Point mutations in a minibinder against an abasic site processing protein

The target was the abasic site processing protein from Christensenella.

Target sequence: MCEQFSQNGATPEIRSILSEANSKYNGFQMDAGDKNPNDISPVLTISSNNNIEAKPMAWGIPEIENRKYIYQVESDMALHERSLRRCLLRYPVAVPVTGFYEWKKEPLRKKWHKTYFHDSADAIFYLAGFCRHSDENGEPVDHYTLLRSRPNKYLMLYHIRMPLLLKKEEVRDWLNGTNISYYLNRQPFRLKAEPVGTSRRARIPKT

Starting binder: GEEYRRFDRRARELLEEFREARANPENRRERLDATVHRLRTLDFFAAMAGIRSPALDEVNDVVDAYAAQ

This is the structural model for those sequences.
């Protein structure tokens, strides 16, 4: 439900990534902090020289005729739809984060809790996705979307929509398009979950 | 519904442009590249919407064939 991640400025790795990207792409001047849909953030790509770099990219691939944005794609869809797999393999990306926010539903109540997920072992980890370049969209910047992990019994019980997670050592493999099926099929590694702010929202299915 | 008709109509329009670009030797490569770019975009969004039609299936096939070159 909530589509938000953090690139916390207190984290040295985040400051380094921002400094590098802002220096190289000085027209953007991206800031640390919480990132929302449509925000421009440093996102990792791999160059033709096999160098990993952070580029400014906007969150949400625009669907021109419907004025809609695609913020997330289910890993299962990317596995089974050749059109989506083709797009993924063309321009895979990895978003460096300190954490992300998701909604957790109590099983027996209509109450949702905003929950912050972060890695207890490493200061940062990565959200896997893919992008469409600016020359393909008619937009001034590249746009990306994030992949969502396949559901399991635990995630379904608590209605948690986990993104596809990468460790630092997996980023290059992912950005090179290697073992895509492995990453799309696996379950997220364990994260620490902390409740943050309480917000109630009833979701009622529409016909 | 309406979304189906919109995607199907756009697919038919772009396939016509593709055929016209193939038939005209003037700036053929440039015009084909531009049309295939739009076909690829439509193919992606139709897949995201879960919409299929005979025209959209042809779009998918054209995009695959062009990528294999």
């Amino acid at each position: 439900m909530c589509e938000q991640f953090s690139q916390n400025g207190a984290t040295p790795e985040i400051r380094s990534i921002l400094s590098e990207a802002n220096s190289k792409y000085n027209g953007f001047q991206m800031d640390a902090g919480d990132k929302n849909p449509n925000d421009i953030s440093p996102v990792l790509t791999i160059s033709s020289n096999n160098n990993i770099e952070a580029k400014p990219m906007a969150w949400g691939i625009p669907e021109i005729e419907n004025r809609k944005y695609i913020y997330q794609v289910e890993s299962d869809m990317a596995l089974h739809e050749r059109s989506l797999r083709r797009c993924l393999l063309r321009y895979p990306v990895a978003v460096p984060v300190t954490g992300f926010y998701e909604w957790k539903k109590e099983p027996l109540r209509k109450k949702w809790h905003k929950t912050y997920f972060h890695d207890s072992a490493d200061a940062i980890f990565y959200l896997a996705g893919f992008c469409r370049h600016s020359d393909e969209n008619g937009e001034p910047v590249d746009h990306y979307t994030l992949l969502r992990s396949r559901p399991n019994k635990y995630l379904m019980l608590y209605h948690i929509r986990m993104p596809l997670l990468l460790k630092k050592e997996e980023v290059r493999d992912w950005l090179n398009g290697t073992n895509i099926s492995y990453y799309l099929n696996r379950q997220p590694f364990r994260l620490k979950a902390e409740p943050v702010g309480t917000s109630r929202r009833a979701r009622i299915p529409k016909t | 519904g309406e979304e189906y008709r919109r995607f199907d109509r756009r697919a038919r329009e772009l396939l016509e442009e593709f055929r016209e670009a193939r038939a005209n030797p003037e700036n053929r490569r440039e015009r084909l590249d531009a049309t295939v770019h739009r076909l690829r975009t439509l193919d992606f969004f139709a897949a995201m919407a879960g919409i299929r039609s005979p025209a959209l299936d042809e779009v998918n096939d054209v995009v695959d064939a062009y990528a294999a070159q």

All structures and outcomes here were computed rather than measured, with each effect judged by comparing the scores of predicted interfaces.

The first variant combined H37K and R40Y in the binder's second helix. His37 had rested against target Glu136 and hydrogen-bonded to its backbone, while Arg40 lay against the like-charged target Arg90. The variant scored about level with the start, which remained the running best. Lys37 formed a salt bridge with target Asp135, and Tyr40 kept the contact with Arg90 without the repulsion. These contacts did not explain the lack of a gain.

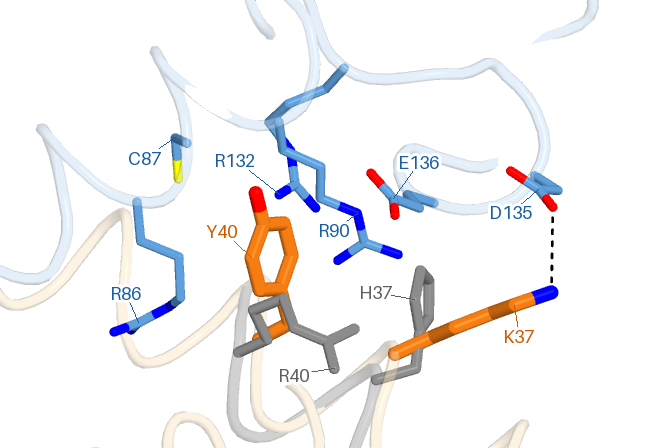
H37K and R40Y near target Arg90, Asp135 and Glu136, with old side chains in gray, new ones in orange and target residues in blue. Throughout, dashed lines are the polar contacts of just the one model drawn; the description keeps to bonds found in a majority of the models.

D43A removed a second-helix aspartate that had a hydrogen bond to target Ser83 and a salt bridge with target Arg86. This variant outperformed the start in silico and became the running best. Ala43 bonded to Ser83 through its backbone. Binder Arg40 now leaned on Arg86, and binder Asn60 switched its hydrogen bonding from target Arg82 and Ser83 to Arg86. The aspartate's salt bridge may not have repaid the cost of stripping water from a charge in a tight space.

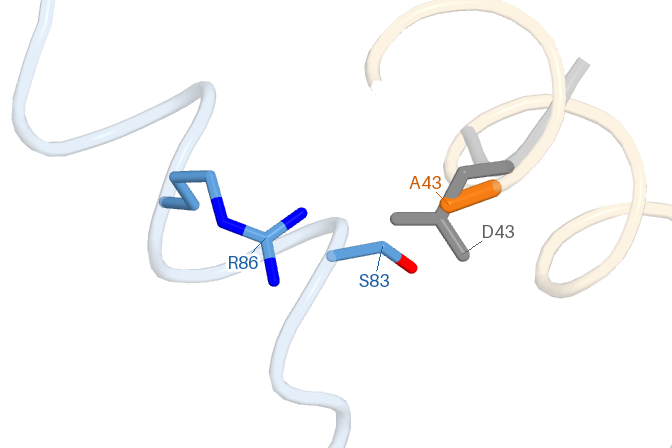
D43A beside target Ser83 and Arg86.

Next, F44V shrank a binder side chain that lay among target Ile61, Ile70, Leu84, Cys87, Phe130 and Arg132. The result was far inferior to the running best by the score, and no reliable complex was predicted. Valine was probably too short to fill this largely hydrophobic pocket.

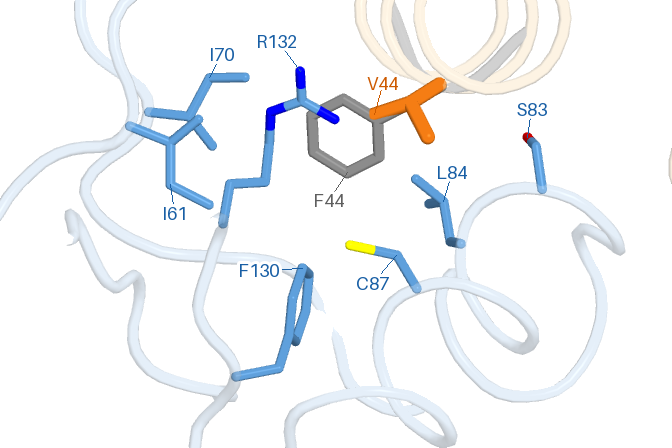
F44V laid onto the earlier design's pose, among target Ile61, Ile70, Leu84 and Phe130.

E3N and F45Y came together. Binder Glu3, in the first helix, had sat near the like charge of target Glu63, and binder Phe45 had covered target Ile61, Pro62, Glu63 and Ile70. The pair underperformed the running best in silico, leaving the binder's placement uncertain. The added hydroxyl may have suited that mostly nonpolar patch poorly, although neither mutation was tested alone.

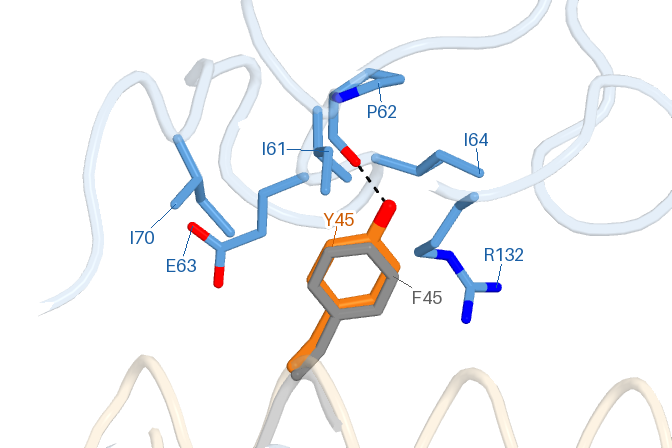
F45Y with target Ile61, Pro62, Glu63 and Ile70.

F45L on its own put leucine in place of the ring covering those same target residues. By the score it was far inferior to the running best. No convincing pose emerged, which suggested that this patch needed the reach or flat face of phenylalanine as well as its hydrophobicity.

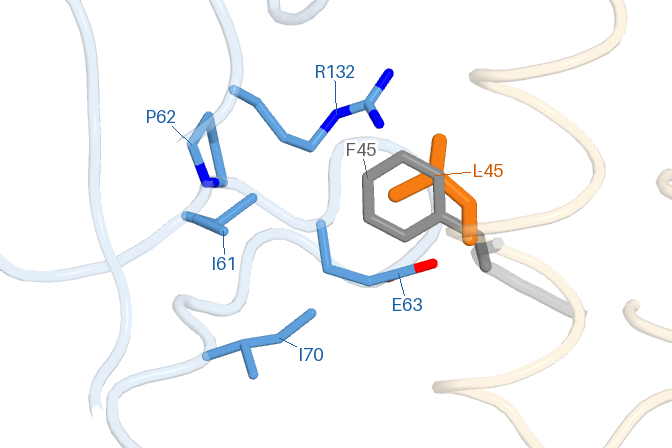
F45L near target Ile61, Pro62, Glu63 and Ile70.

Another variant paired F45L with R52P, changing both that ring and a binder loop arginine that had formed a salt bridge with target Glu81. It underperformed the running best by a wide margin in silico, again without a dependable pose. Since F45L had been enough for such a drop, little could be learned about the proline.

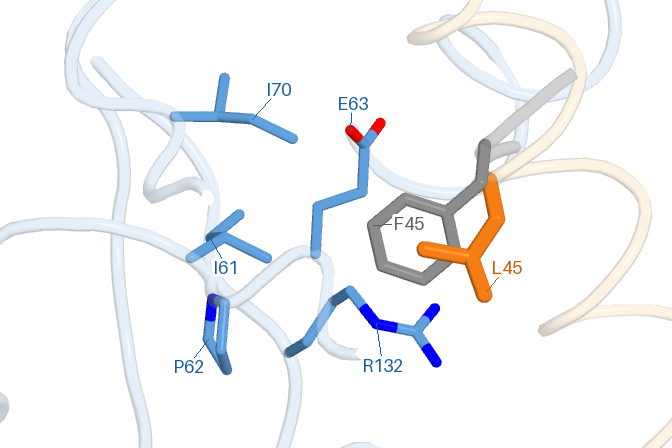
F45L, from the variant that also carried R52P, with target Ile61, Pro62, Glu63 and Ile70.

F45R and A47M replaced the same binder ring and a nearby alanine that had touched target Leu84. This combination was inferior to the running best by the score. The binder docked differently, with its Arg45 hydrogen-bonding to target Asn38 and the backbone of Pro37, and its Met47 lying against target Arg67. A charge at position 45 plausibly disfavored the original site, though the methionine could have contributed.

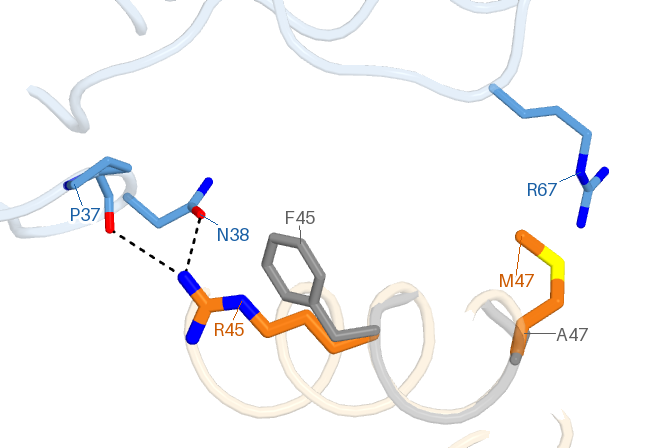
F45R and A47M with target Pro37, Asn38 and Arg67, the old binder laid onto the new pose.

H37F and M48Y followed. Binder His37 had contacted target Glu136, and binder Met48 had nestled among target Ile70, Val73 and Leu84. In silico, the variant greatly underperformed the running best and could not be placed with confidence. A rigid tyrosine may not have fitted where flexible methionine did, but its effect could not be separated from that of H37F.

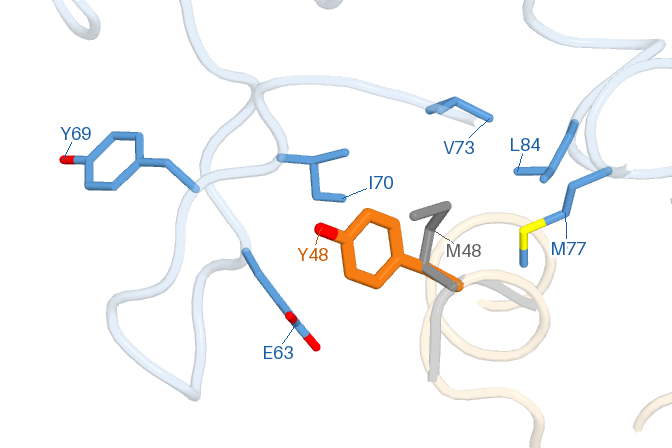
M48Y laid onto the earlier design's pose, near target Ile70, Val73, Met77 and Leu84.

In the binder's third helix, V63I lengthened a valine that rested on target Arg86. The variant was superior by the score and took over as the running best, with D43A retained. Ile63 touched the same arginine, and its extra carbon probably covered more of the hydrocarbon stretch of that long side chain.

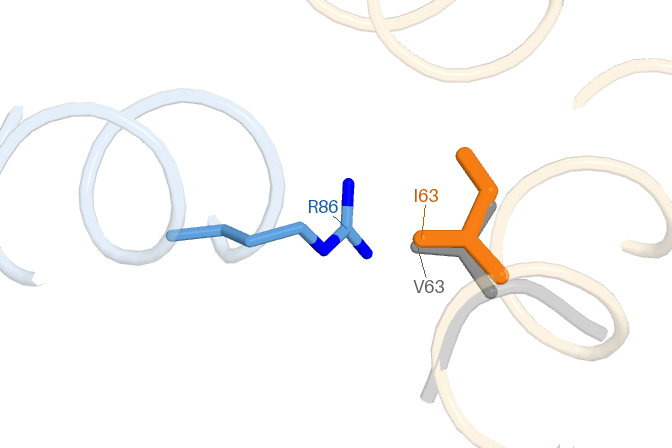
V63I beside target Arg86.

H37D was then combined with N60F. Binder His37 had lain against target Glu136, while binder Asn60 had touched target Arg82 and hydrogen-bonded to Arg86. The score rated this variant far inferior to the running best, and the prediction offered no trustworthy pose. Phenylalanine could not supply the asparagine's hydrogen bond, and Asp37 may have repelled Glu136, so either mutation could have been responsible.

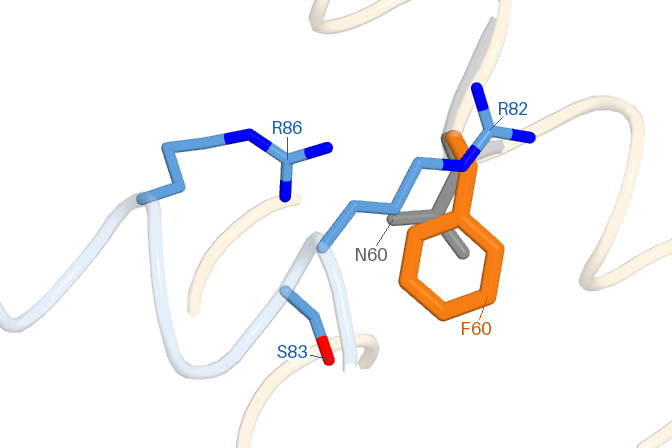
N60F laid onto the earlier design's pose, with target Arg82, Ser83 and Arg86.

R40Q and T41D altered neighbors in the second helix. Binder Arg40 had leaned on target Arg86, close to the positive charge of Arg90, and binder Thr41 had touched and hydrogen-bonded to target Arg132. Together they outperformed the running best in silico, and both were carried forward. Gln40 hydrogen-bonded to target Arg86 and the backbone of Ser83, while Asp41 formed a salt bridge with Arg132. A better charge match to this arginine-rich surface likely outweighed the lost contacts of binder Phe44 with target Arg132 and binder Phe45 with target Ile61.

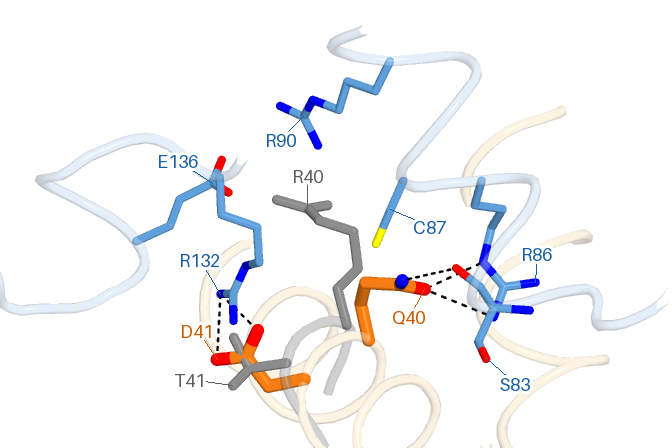
R40Q and T41D with target Ser83, Arg86, Arg90 and Arg132.

Q40E and A67L changed that glutamine, with its bonds to target Ser83 and Arg86, and a third-helix alanine that had no consistent target contact. The variant proved superior by the score and became the running best. Glu40 formed a salt bridge with target Arg90, and Leu67 lay across Arg86 and Arg90. Binder Phe44 and Phe45 regained their lost contacts, although Phe44 let go of target Cys87, and binder Asn60 added a backbone hydrogen bond to target Arg82. The gain could have come from charge pairing, added packing or both.

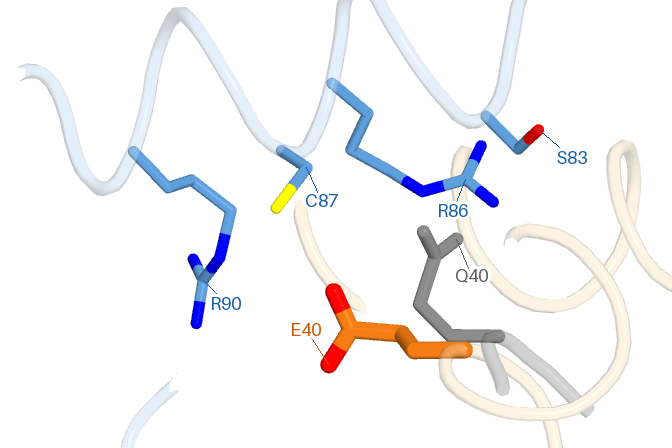
Q40E near target Ser83, Arg86 and Arg90.

I63Q and L67D put polar groups in place of binder Ile63, which had covered target Arg86, and Leu67, which had covered both Arg86 and Arg90. This variant underperformed the running best in silico. Gln63 still touched Arg86, and Asp67 even made a salt bridge with Arg90. Nonpolar cover for these arginines seemed to be worth more here than another charge pair.

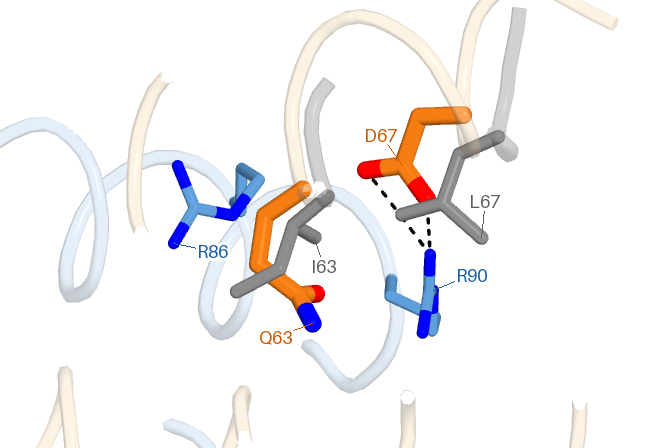
I63Q and L67D beside target Arg86 and Arg90.

A47L enlarged a binder alanine that had only grazed target Met77, Glu81, Ser83 and Leu84. The score was essentially unchanged, so the running best kept alanine. Leu47 made fuller contact with Met77, Glu81 and Leu84, and binder His37 and Glu40 gained polar contacts with target Arg132. Losses elsewhere may have offset this, as binder Ala43 and Asn60 gave up their backbone hydrogen bonds and binder Phe44 parted from Arg132.

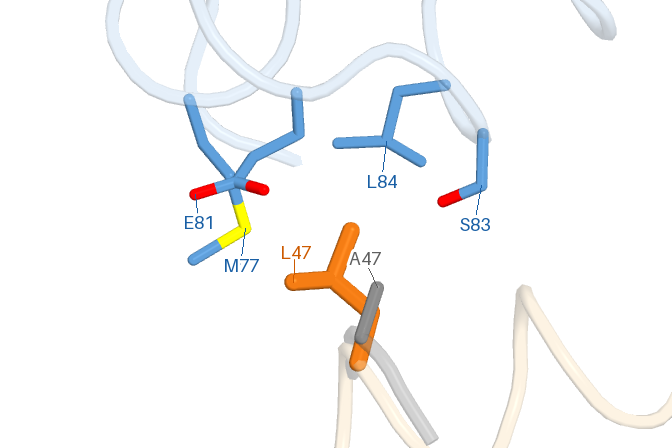
A47L among target Met77, Glu81, Ser83 and Leu84.

N60H and L67N both fell in the third helix. Binder Asn60 had hydrogen-bonded to target Arg82 and Arg86, and binder Leu67 had rested on target Arg86 and Arg90. By the score, the pair was far inferior to the running best. His60 touched Arg82 but made neither hydrogen bond, and Asn67 scarcely reached its two arginines. Both losses may have mattered.

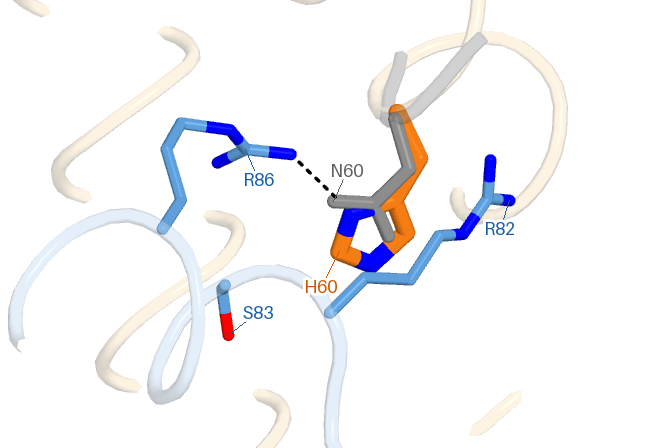
N60H with target Arg82, Ser83 and Arg86.

D61S replaced a binder aspartate that had formed a salt bridge with target Arg82. It performed on a par with the running best in silico and was not kept. Ser61 hydrogen-bonded to the same arginine, apparently an adequate substitute, even though binder Glu40 lost its salt bridge with target Arg90 and binder Asn60 its backbone bond to Arg82.

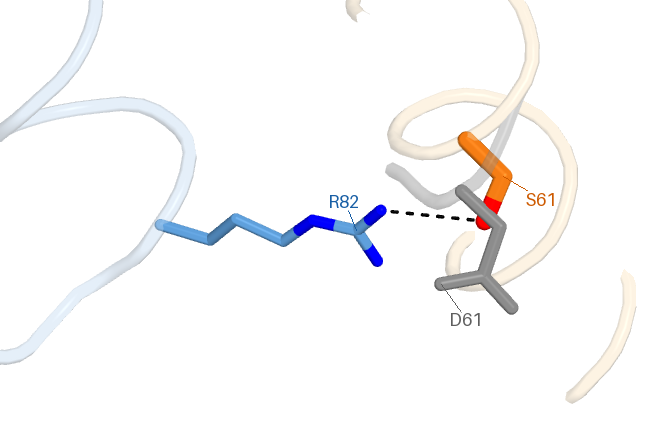
D61S beside target Arg82.

The overall best design carried R40E, T41D, D43A, V63I and A67L. It was far superior to the start by the score, and its interface was predicted with confidence.

Final binder: GEEYRRFDRRARELLEEFREARANPENRRERLDATVHRLEDLAFFAAMAGIRSPALDEVNDVIDAYLAQ

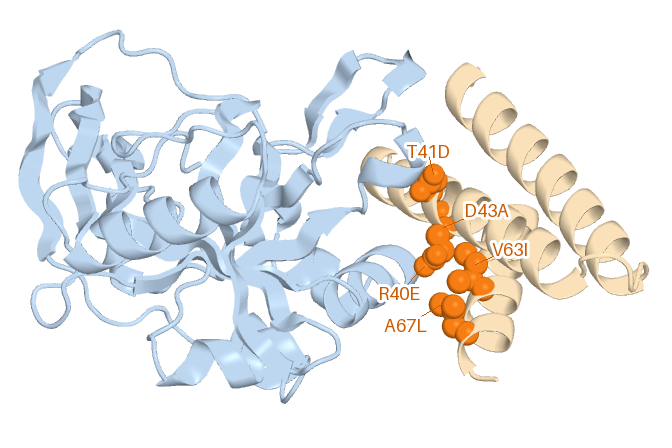
The whole final complex, with the target in pale blue, the binder in pale orange and the side chains that differ from the start as orange spheres.

Against this target, the predictions favored a hydrophobic center on the binder's second helix, with Phe44, Phe45 and Met48 covering the patch around target Ile61, Ile70 and Leu84. Beside it, they preferred a small, neutral alanine to aspartate at binder position 43. The target's arginines were best met with a mix of charge and packing: acids at binder positions 40 and 41 for target Arg90 and Arg132, branched hydrophobic residues at 63 and 67 against target Arg86 and Arg90, and a hydrogen-bonding asparagine at 60. Several of these preferences rested on paired mutations. Further modelled salt bridges joined binder Asp64 to target Arg82 and Arg86, binder Arg52 to target Glu81, and binder Arg6 to target Glu63 and Glu65, though none was tested in isolation.

The predictions tolerated leucine at binder position 47 and serine at 61. They most clearly disfavored shrinking either phenylalanine. On the less direct evidence of paired mutations, they also argued against tyrosine or arginine at 45, tyrosine at 48, a ring at 60, and polar residues at 63 and 67.